Biochemist: The target is a CheW-like domain-containing protein from Pseudomonadaceae: MQILVFQLADTAAALPTAVIRQVLPFLQLSRFPAAPPGVAGLMNLHGEAIPVVDVAAMSGAPGARARQDTRILLVDYPLPTSGHRPLGLVVEGVAGVHRISATSRRPAGIRLPDYPWLGDVLETPEGLWLWLDLDRLLSPALAALLFQEAA

The starting binder is a nanobody: QVQLQESGGGLVQPGGSLRLSCAASGFNIDDDRMSWVRQAPGEGREWVSDIIVAVDRTYYADSVKGRFTIARDNVKNTLYLLMDSLKSDDTAVYYCARGHLDLETGPNVTYWGQGTQVTVSS

Folding the sequences together gives this model.
């Protein structure tokens, strides 16, 4: 499978390119007061307001800084009703695309109940990389808030 | 060379069934997001279904949910759309689409097939 590699709190992390619609430069975001932790704001993409979250901030780390390798990943976020909605992910240190075997993914052996999107790793020749489980990134309450879905 | 060739379209009666095929070459369909998109005469393109093998997920537009099934055969490198309970509103040209992200070659690229006509007679 093909994966995009980035940094999450100085640890290599990955997301399959198949869930990524577009890799964007770090766009200026419209912030709003009282945004929940991890919400970076809204971006205007071709006239559509798209919510953006900061993966590092979601993961208990300092939020992303505006660097040349900081990107917004436009993903299709899955919803419980088997639909999807556009979501932006701010990530640092976008390093490139790699091809790996699907069998390289395994459980981390450590459970992080507050961070269910970090439960798996990729075993690579360069070490262990975090697997970002997109399906588990947003709590149902946060998804309802960002996508204005009925709870 | 990336190529997508749709087949299996035709004329069917309302309530009928069809299976569309998309033969892919030049890439492995399990590596990318594969989609079915349709276009009725005089209208814009309408997304129908996605399959993302890397995360074991399938997605459907509300207009086709419960009636259409996206599937693939990785030995034949072929994408399918199984269409049941067809309605006149399903009349369109159906396109197979490949979404590919390649940071080294520039922005994301969508590759399209030539399309196959589905006509549901009223």
């Amino acid at each position: 499978m093909q994966i995009l590699v980035f940094q999450l709190a100085d640890t290599a992390a990955a997301l399959p390119t198949a869930v990524i619609r577009q890799v964007l430069p770090f766009l200026q975001l419209s912030r709003f007061p009282a945004a929940p932790p991890g919400v970076a704001g809204l971006m205007n993409l071709h006239g559509e307001a798209i919510p953006v979250v900061d993966v590092a901030a979601m993961s208990g780390a300092p939020g992303a800084r505006a660097r040349q390798d900081t990107r917004i990943l436009l993903v299709d976020y899955p919803l419980p009703t088997s639909g999807h909605r556009p979501l932006g992910l701010v990530v640092e240190g976008v390093a490139g695309v790699h091809r790996i075997s699907a069998t390289s993914r395994r459980p981390a052996g450590i459970r992080l109940p507050d961070y269910p999107w970090l439960g798996d790793v990729l075993e690579t020749p360069e070490g262990l990389w975090l697997w970002l489980d997109l399906d588990r990134l947003l709590s149902p309450a946060l998804a309802a808030l960002l996508f204005q879905e009925a709870a | 060379q990336v190529q997508l060739q749709e087949s299996g379209g035709g004329l069917v009666q309302p309530g009928g069934s069809l299976r569309l095929s998309c033969a892919a070459s030049g890439f492995n369909i399990d590596d990318d997001r594969m989609s079915w998109v349709r276009q009725a005469p005089g209208e814009g393109r309408e997304w129908v279904s996605d399959i993302i093998v890397a995360v074991d997920r399938t997605y459907y537009a509300d207009s086709v949910k419960g009636r259409f099934t996206i599937a693939r055969d990785n030995v034949k490198n072929t994408l399918y759309l199984l269409m049941d309970s067809l309605k006149s509103d399903d009349t369109a040209v159906y396109y197979c689409a490949r979404g590919h992200l390649d940071l080294e070659t520039g922005p994301n690229v969508t590759y399209w097939g030539q399309g196959t006509q589905v006509t549901v007679s009223s």

Structural biologist: All structures and binding outcomes here are computed predictions, with no measured affinities behind them.

Biochemist: Numbering sequentially along each chain, what do the binder edits Leu103→Tyr, Thr105→Ile and Pro107→Gly do?

Structural biologist: In CDR3, Leu103 rests against target Leu4, Val23, Gly96 and Val97; the other two lack steady contacts. The mutant is predicted to be strongly beneficial and becomes the incumbent, the design we edit and compare against. Tyr103 adds target Val94, Gly107 grazes target Arg21 and Gln22, and Ile105 stays unengaged. Binder Gly106 gains a backbone hydrogen bond with target Val23. Fuller packing and a freer backbone may both contribute.

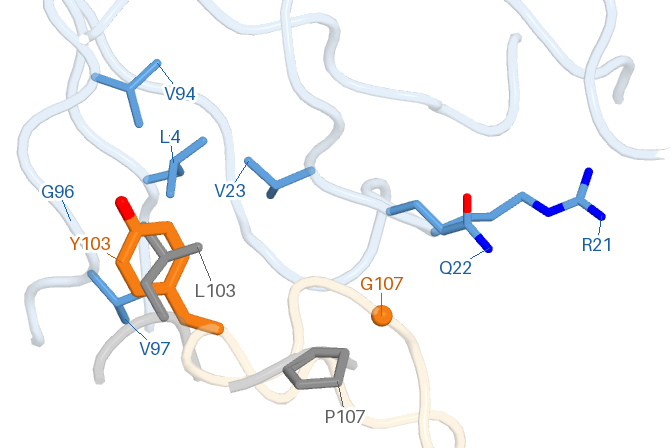
Leu103→Tyr and Pro107→Gly, with old side chains gray, new ones orange, and target residues including Leu4, Val23 and Val94 blue. Here and below, any dashes link polar atoms that lie close in one sampled model; the text counts only contacts that most of the models share.

Biochemist: What about Asn108→Val?

Structural biologist: This CDR3 asparagine lies against target Arg21 and hydrogen-bonds to its backbone and that of Ile20. The edit is predicted to be beneficial and is carried forward. Val108 loses those bonds but keeps the packing, while binder Asp31 gains target Gln2 and binder Tyr59 loses target Pro78. Valine's preference for an extended backbone may steady the loop.

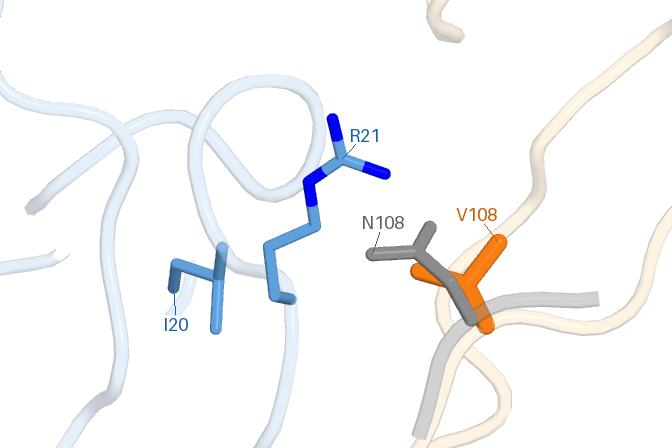
Asn108→Val beside target Ile20 and Arg21.

Biochemist: And Asp31→Tyr, Leu101→Tyr and Val108→Asp?

Structural biologist: Asp31 in CDR1 contacts target Met1 and Gln2 and forms a salt bridge with Arg99. In CDR3, Leu101 covers target Thr17, Ile20 and Val23, and Val108 meets target Arg21. This combination is predicted to be strongly deleterious. No reliable binding arrangement emerges, perhaps through lost charge pairing and crowding.

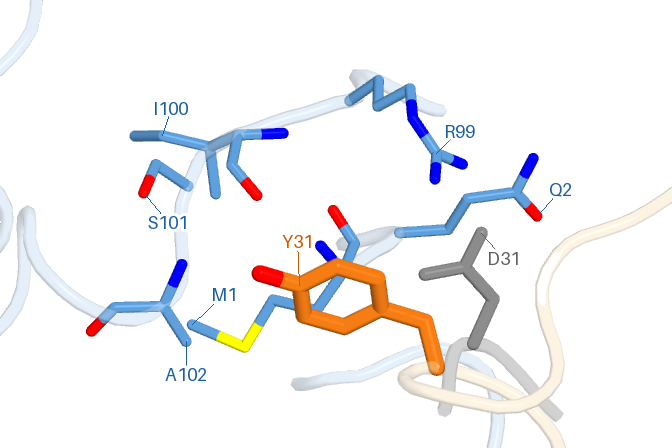
Asp31→Tyr overlaid on the incumbent's pose, near target Met1, Gln2 and Arg99.

Biochemist: How do His100→Ser and Gly106→Trp fare in CDR3?

Structural biologist: His100 only brushes target Gln2, while Gly106 bonds to target Val23's backbone. Together the edits are predicted to be strongly deleterious. Ser100 has no steady partner; Trp106 keeps the bond and contacts target Leu4, Val23 and Val97. However, binder Tyr103 loses Val23 and binder Asp31 loses Gln2. Tryptophan may compete for surface the loop already covers.

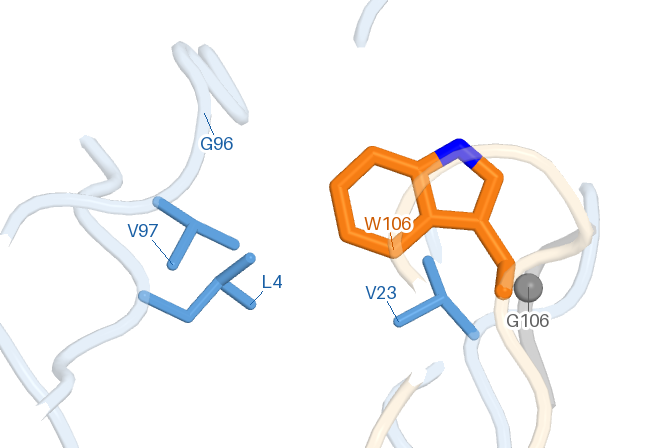
Gly106→Trp with target Leu4, Val23, Gly96 and Val97.

Biochemist: What happens with Ala54→Asp, Tyr103→Asp and Gly106→Phe?

Structural biologist: Ala54 in CDR2 touches target Pro16, Tyr103 covers the hydrophobic patch around target Leu4, and Gly106 pairs with target Val23. The mutant is predicted to be severely deleterious. Its placement is uncertain, but burying two carboxylates against nonpolar surfaces would plausibly be costly.

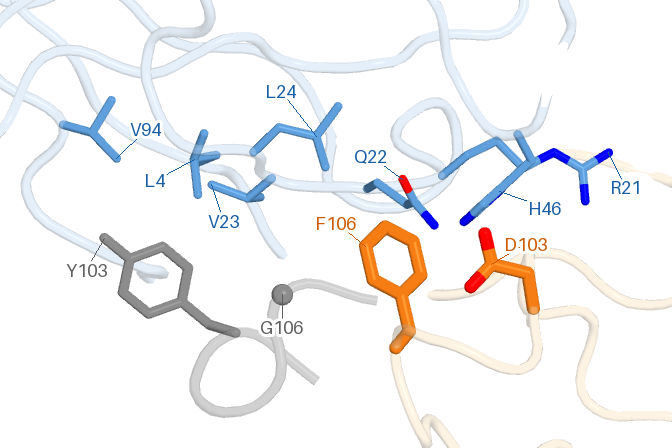
Tyr103→Asp and Gly106→Phe overlaid on the incumbent's pose, near target Leu4, Val23 and Val94.

Biochemist: And Arg33→Tyr, Arg57→Tyr and Tyr59→Arg?

Structural biologist: Arg33 in CDR1 pairs with target Asp76, despite the like charge of target Arg21 nearby. In CDR2, Arg57 pairs with target Asp135 and touches Pro78, while Tyr59 lies on target Gly83 and His84. These edits are predicted to be strongly deleterious, leaving no dependable model of the complex. Removing two salt bridges is a likely contributor.

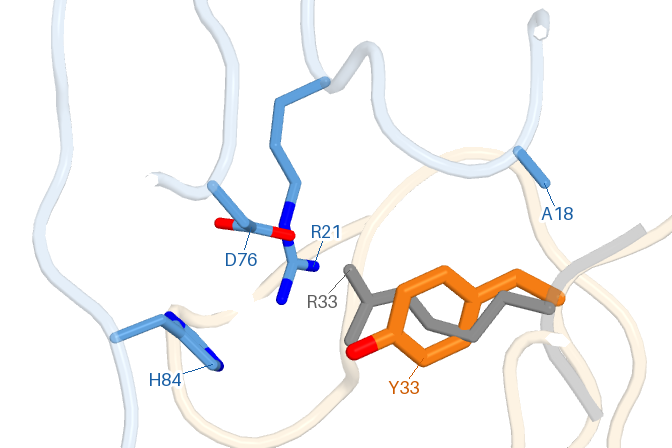
Arg33→Tyr overlaid on the incumbent's pose, near target Arg21, Asp76 and His84.

Biochemist: What does Ile52→Phe do alone?

Structural biologist: Ile52 in CDR2 sits against target Ala18 and Val19. The edit is predicted to be roughly neutral, so the incumbent stays. Phe52 additionally reaches target Asp76 and His84, and CDR1 gains contacts, but binder Val55 loses Val19. The gains and losses may cancel.

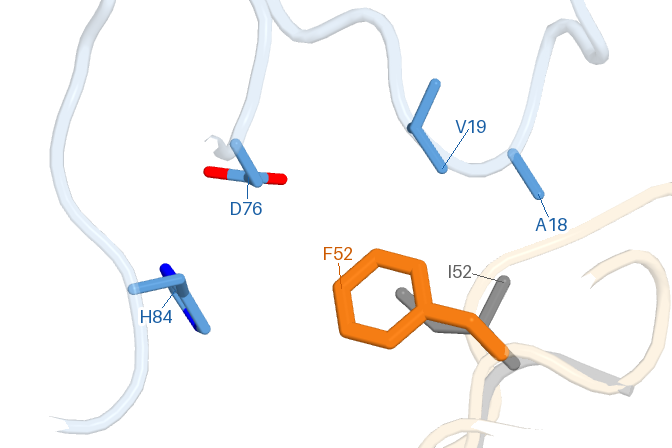
Ile52→Phe among target Ala18, Val19, Asp76 and His84.

Biochemist: And Tyr103→Arg?

Structural biologist: The tyrosine spans target Leu4, Val23, Val94, Gly96 and Val97. By itself, this edit is predicted to be strongly deleterious. Arginine retains only Val97, suggesting that a flexible, charged side chain covers this hydrophobic patch poorly.

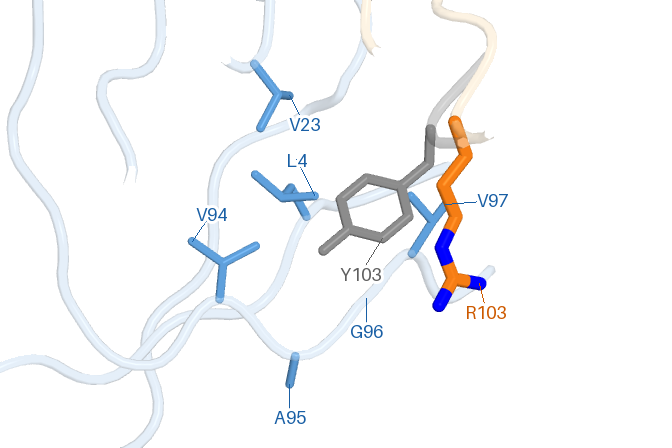
Tyr103→Arg with target Leu4, Val23, Val94 and Val97.

Biochemist: What about Asp31→Gly, Tyr59→Lys and Tyr103→Asp?

Structural biologist: Their present target partners include Arg99, His84 and the Leu4 patch, respectively. The set is predicted to be severely deleterious, and the binder cannot be placed with confidence. Losing a salt bridge and replacing two packed rings with charges could each matter.

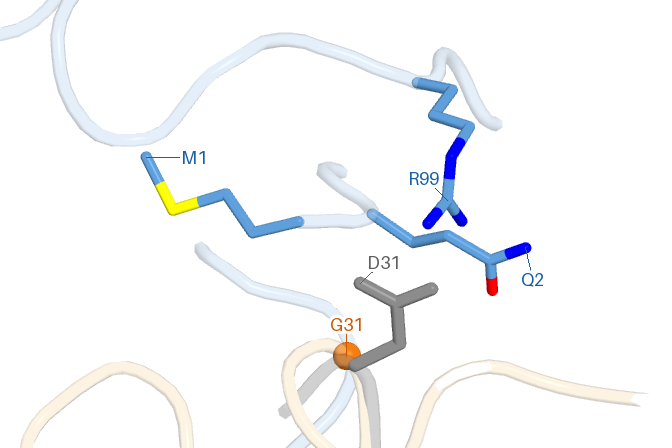
Asp31→Gly overlaid on the incumbent's pose, near target Met1, Gln2 and Arg99.

Biochemist: How about Arg57→Lys, Tyr103→Leu and Gly107→Val?

Structural biologist: Arg57 engages target Pro78 and Asp135, Tyr103 covers the patch, and Gly107 skims target Arg21 and Gln22. This mutant is predicted to be about neutral and is not kept. Lys57 preserves both interactions, Leu103 covers the patch except target Val94, and Val107 rests on Gln22. Conserving charge and hydrophobicity seems sufficient, so tyrosine may not be essential.

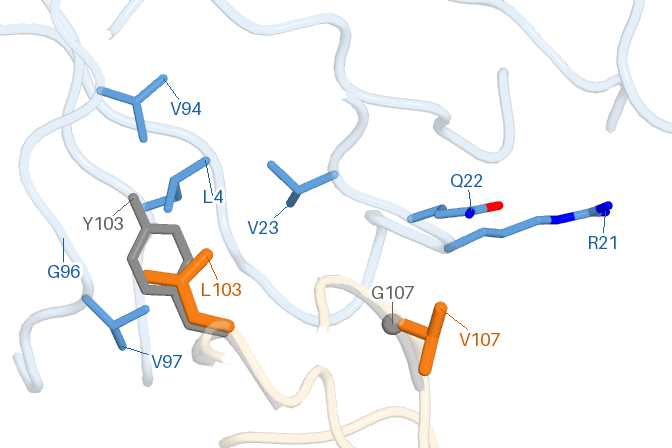
Tyr103→Leu and Gly107→Val with target Leu4, Gln22, Val23 and Val94.

Biochemist: And Val55→Ile with Gly106→Thr?

Structural biologist: Val55 in CDR2 touches target Val19, and Gly106 bonds to target Val23. The pair is predicted to be strongly deleterious. Yet Ile55 adds target Pro16, and Thr106 keeps the backbone bond while adding packing and another hydrogen bond to Val23. Although binder Asp31 loses its packing against target Gln2, the contacts do not explain so large a drop.

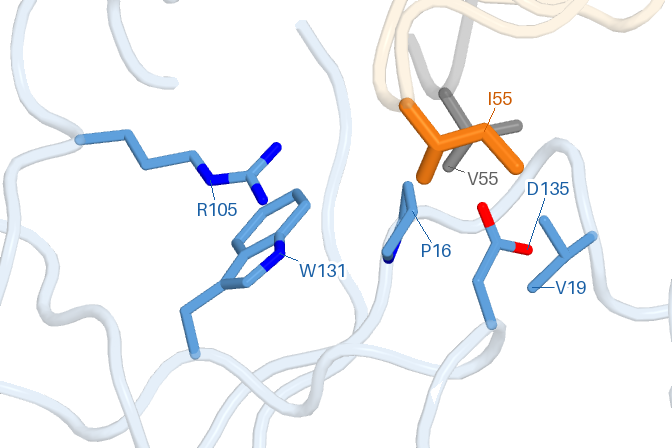
Val55→Ile near target Pro16, Val19 and Trp131.

Biochemist: What comes of Arg33→Pro, Gly106→Met and Val108→Thr?

Structural biologist: The original residues engage target Asp76, Val23 and Arg21, respectively. The result is predicted to be strongly deleterious, with no trustworthy binding orientation. Proline removes a salt bridge and may distort CDR1. Every mutant replacing binder Gly106 also fares badly, hinting that the loop needs its flexibility or small size.

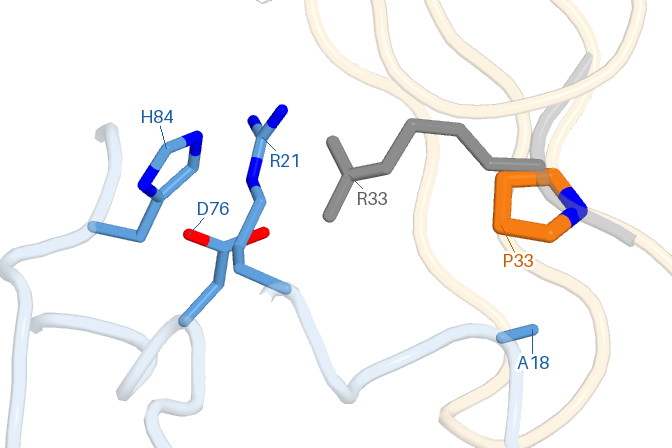
Arg33→Pro overlaid on the incumbent's pose, near target Arg21, Asp76 and His84.

Biochemist: Suppose Arg33→Pro comes with Tyr103→Ile and Gly107→Asp?

Structural biologist: Arg33 pairs with target Asp76, Tyr103 occupies the patch, and Gly107 lightly touches target Arg21 and Gln22. This too is predicted to be strongly deleterious. The binder shifts, none of the new residues holds a steady contact, and binder Ala54 leaves target Pro16. Disturbing two loops together may remove too much anchoring.

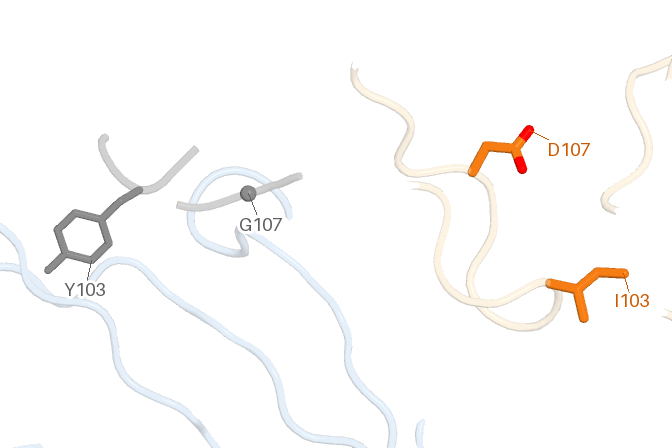
Tyr103→Ile and Gly107→Asp, with the incumbent overlaid on the mutant's pose.

Biochemist: And Arg57→Asn, Leu101→Thr and Tyr103→Ile?

Structural biologist: Arg57 pairs with target Asp135, while Leu101 and Tyr103 cover adjoining surfaces that share target Val23. The combination is predicted to be severely deleterious. Asn57 loses the salt bridge, Thr101 hydrogen-bonds to the backbone of target Thr17 and Ile20, and Ile103 touches target Leu4, Thr17 and Val97. Neither reaches Val23, and the new bonds probably cannot repay the lost packing and charge pairing.

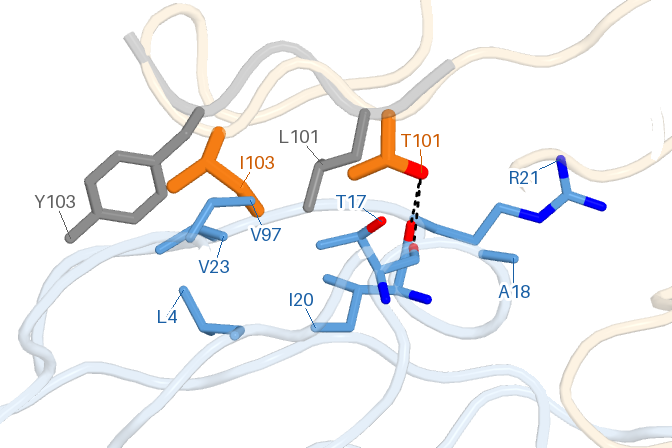
Tyr103→Ile and Leu101→Thr with target Leu4, Thr17, Ile20 and Val23.

Biochemist: What about Asn28→Asp and Val53→Ile?

Structural biologist: Neither Asn28 in CDR1 nor Val53 in CDR2 steadily contacts the target. The mutant is predicted to be beneficial and becomes the incumbent. Asp28 forms a salt bridge with target Arg99, while Ile53 remains unengaged. Binder Asp31 gains a hydrogen bond to target Gln2's backbone, and binder Tyr103 loses target Val23. The new charge pair is the likeliest explanation, though Ile53 could help indirectly.

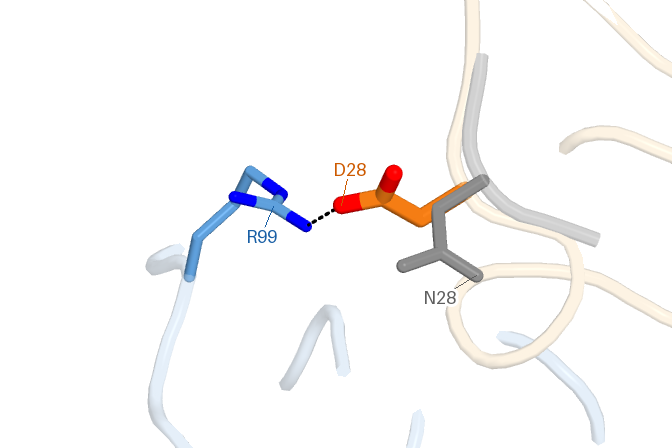
Asn28→Asp beside target Arg99.

Biochemist: And Asp28→Gln with Asp31→Lys?

Structural biologist: Both aspartates pair with target Arg99, and Asp31 also contacts target Met1 and Gln2. Replacing them is predicted to be strongly deleterious. Gln28 has no steady partner, while Lys31 keeps Met1 but brings positive charge near Arg99, probably turning attraction into repulsion.

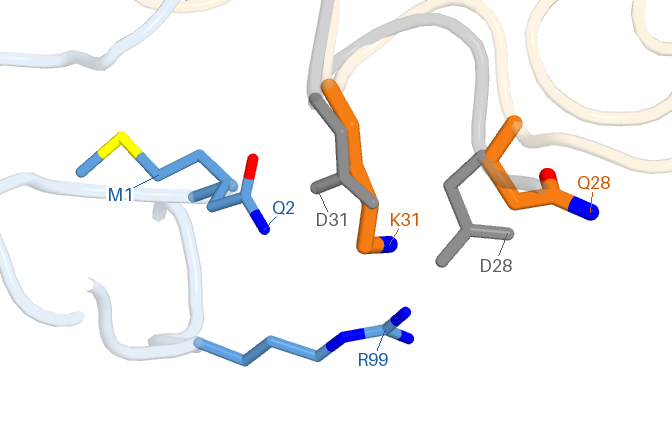
Asp28→Gln and Asp31→Lys with target Met1, Gln2 and Arg99.

Biochemist: Which design is best overall?

Structural biologist: The incumbent carrying Asn28→Asp, Val53→Ile, Leu103→Tyr, Thr105→Ile, Pro107→Gly and Asn108→Val, a set predicted to be strongly beneficial relative to the start: QVQLQESGGGLVQPGGSLRLSCAASGFDIDDDRMSWVRQAPGEGREWVSDIIIAVDRTYYADSVKGRFTIARDNVKNTLYLLMDSLKSDDTAVYYCARGHLDYEIGGVVTYWGQGTQVTVSS

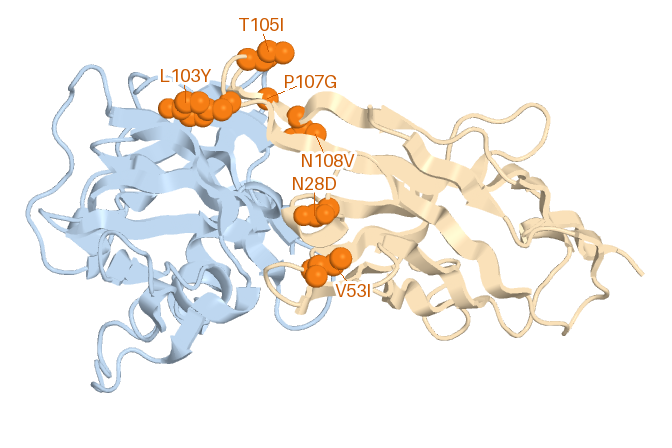
The final complex, with the target pale blue, the binder pale orange, and side chains differing from the start as orange spheres.

Biochemist: So what does this target want from a binder?

Structural biologist: The predictions favor hydrophobic CDR3 packing supported by complementary charges. Binder Leu101 covers target Ile20 and Val23, tyrosine or leucine at 103 covers the patch around target Leu4 and Val97, and Val108 lies against target Arg21. Binder Gly106 pairs with target Val23's backbone and seems best retained, although no mutant changes it alone.

They also favor acidic binder residues at 28 and 31 facing target Arg99, arginine at 33 facing target Asp76, and arginine or lysine at 57 facing target Asp135. Nonpolar binder residues at 52, 54 and 55 cover target Pro16, Ala18 and Val19, with binder Tyr59 against target His84.

They disfavor charge at binder position 103 and, less certainly because those edits come in combinations, broken salt bridges, positive charge near target Arg99 and larger residues at binder position 106. Extra contacts alone do not ensure better predicted binding.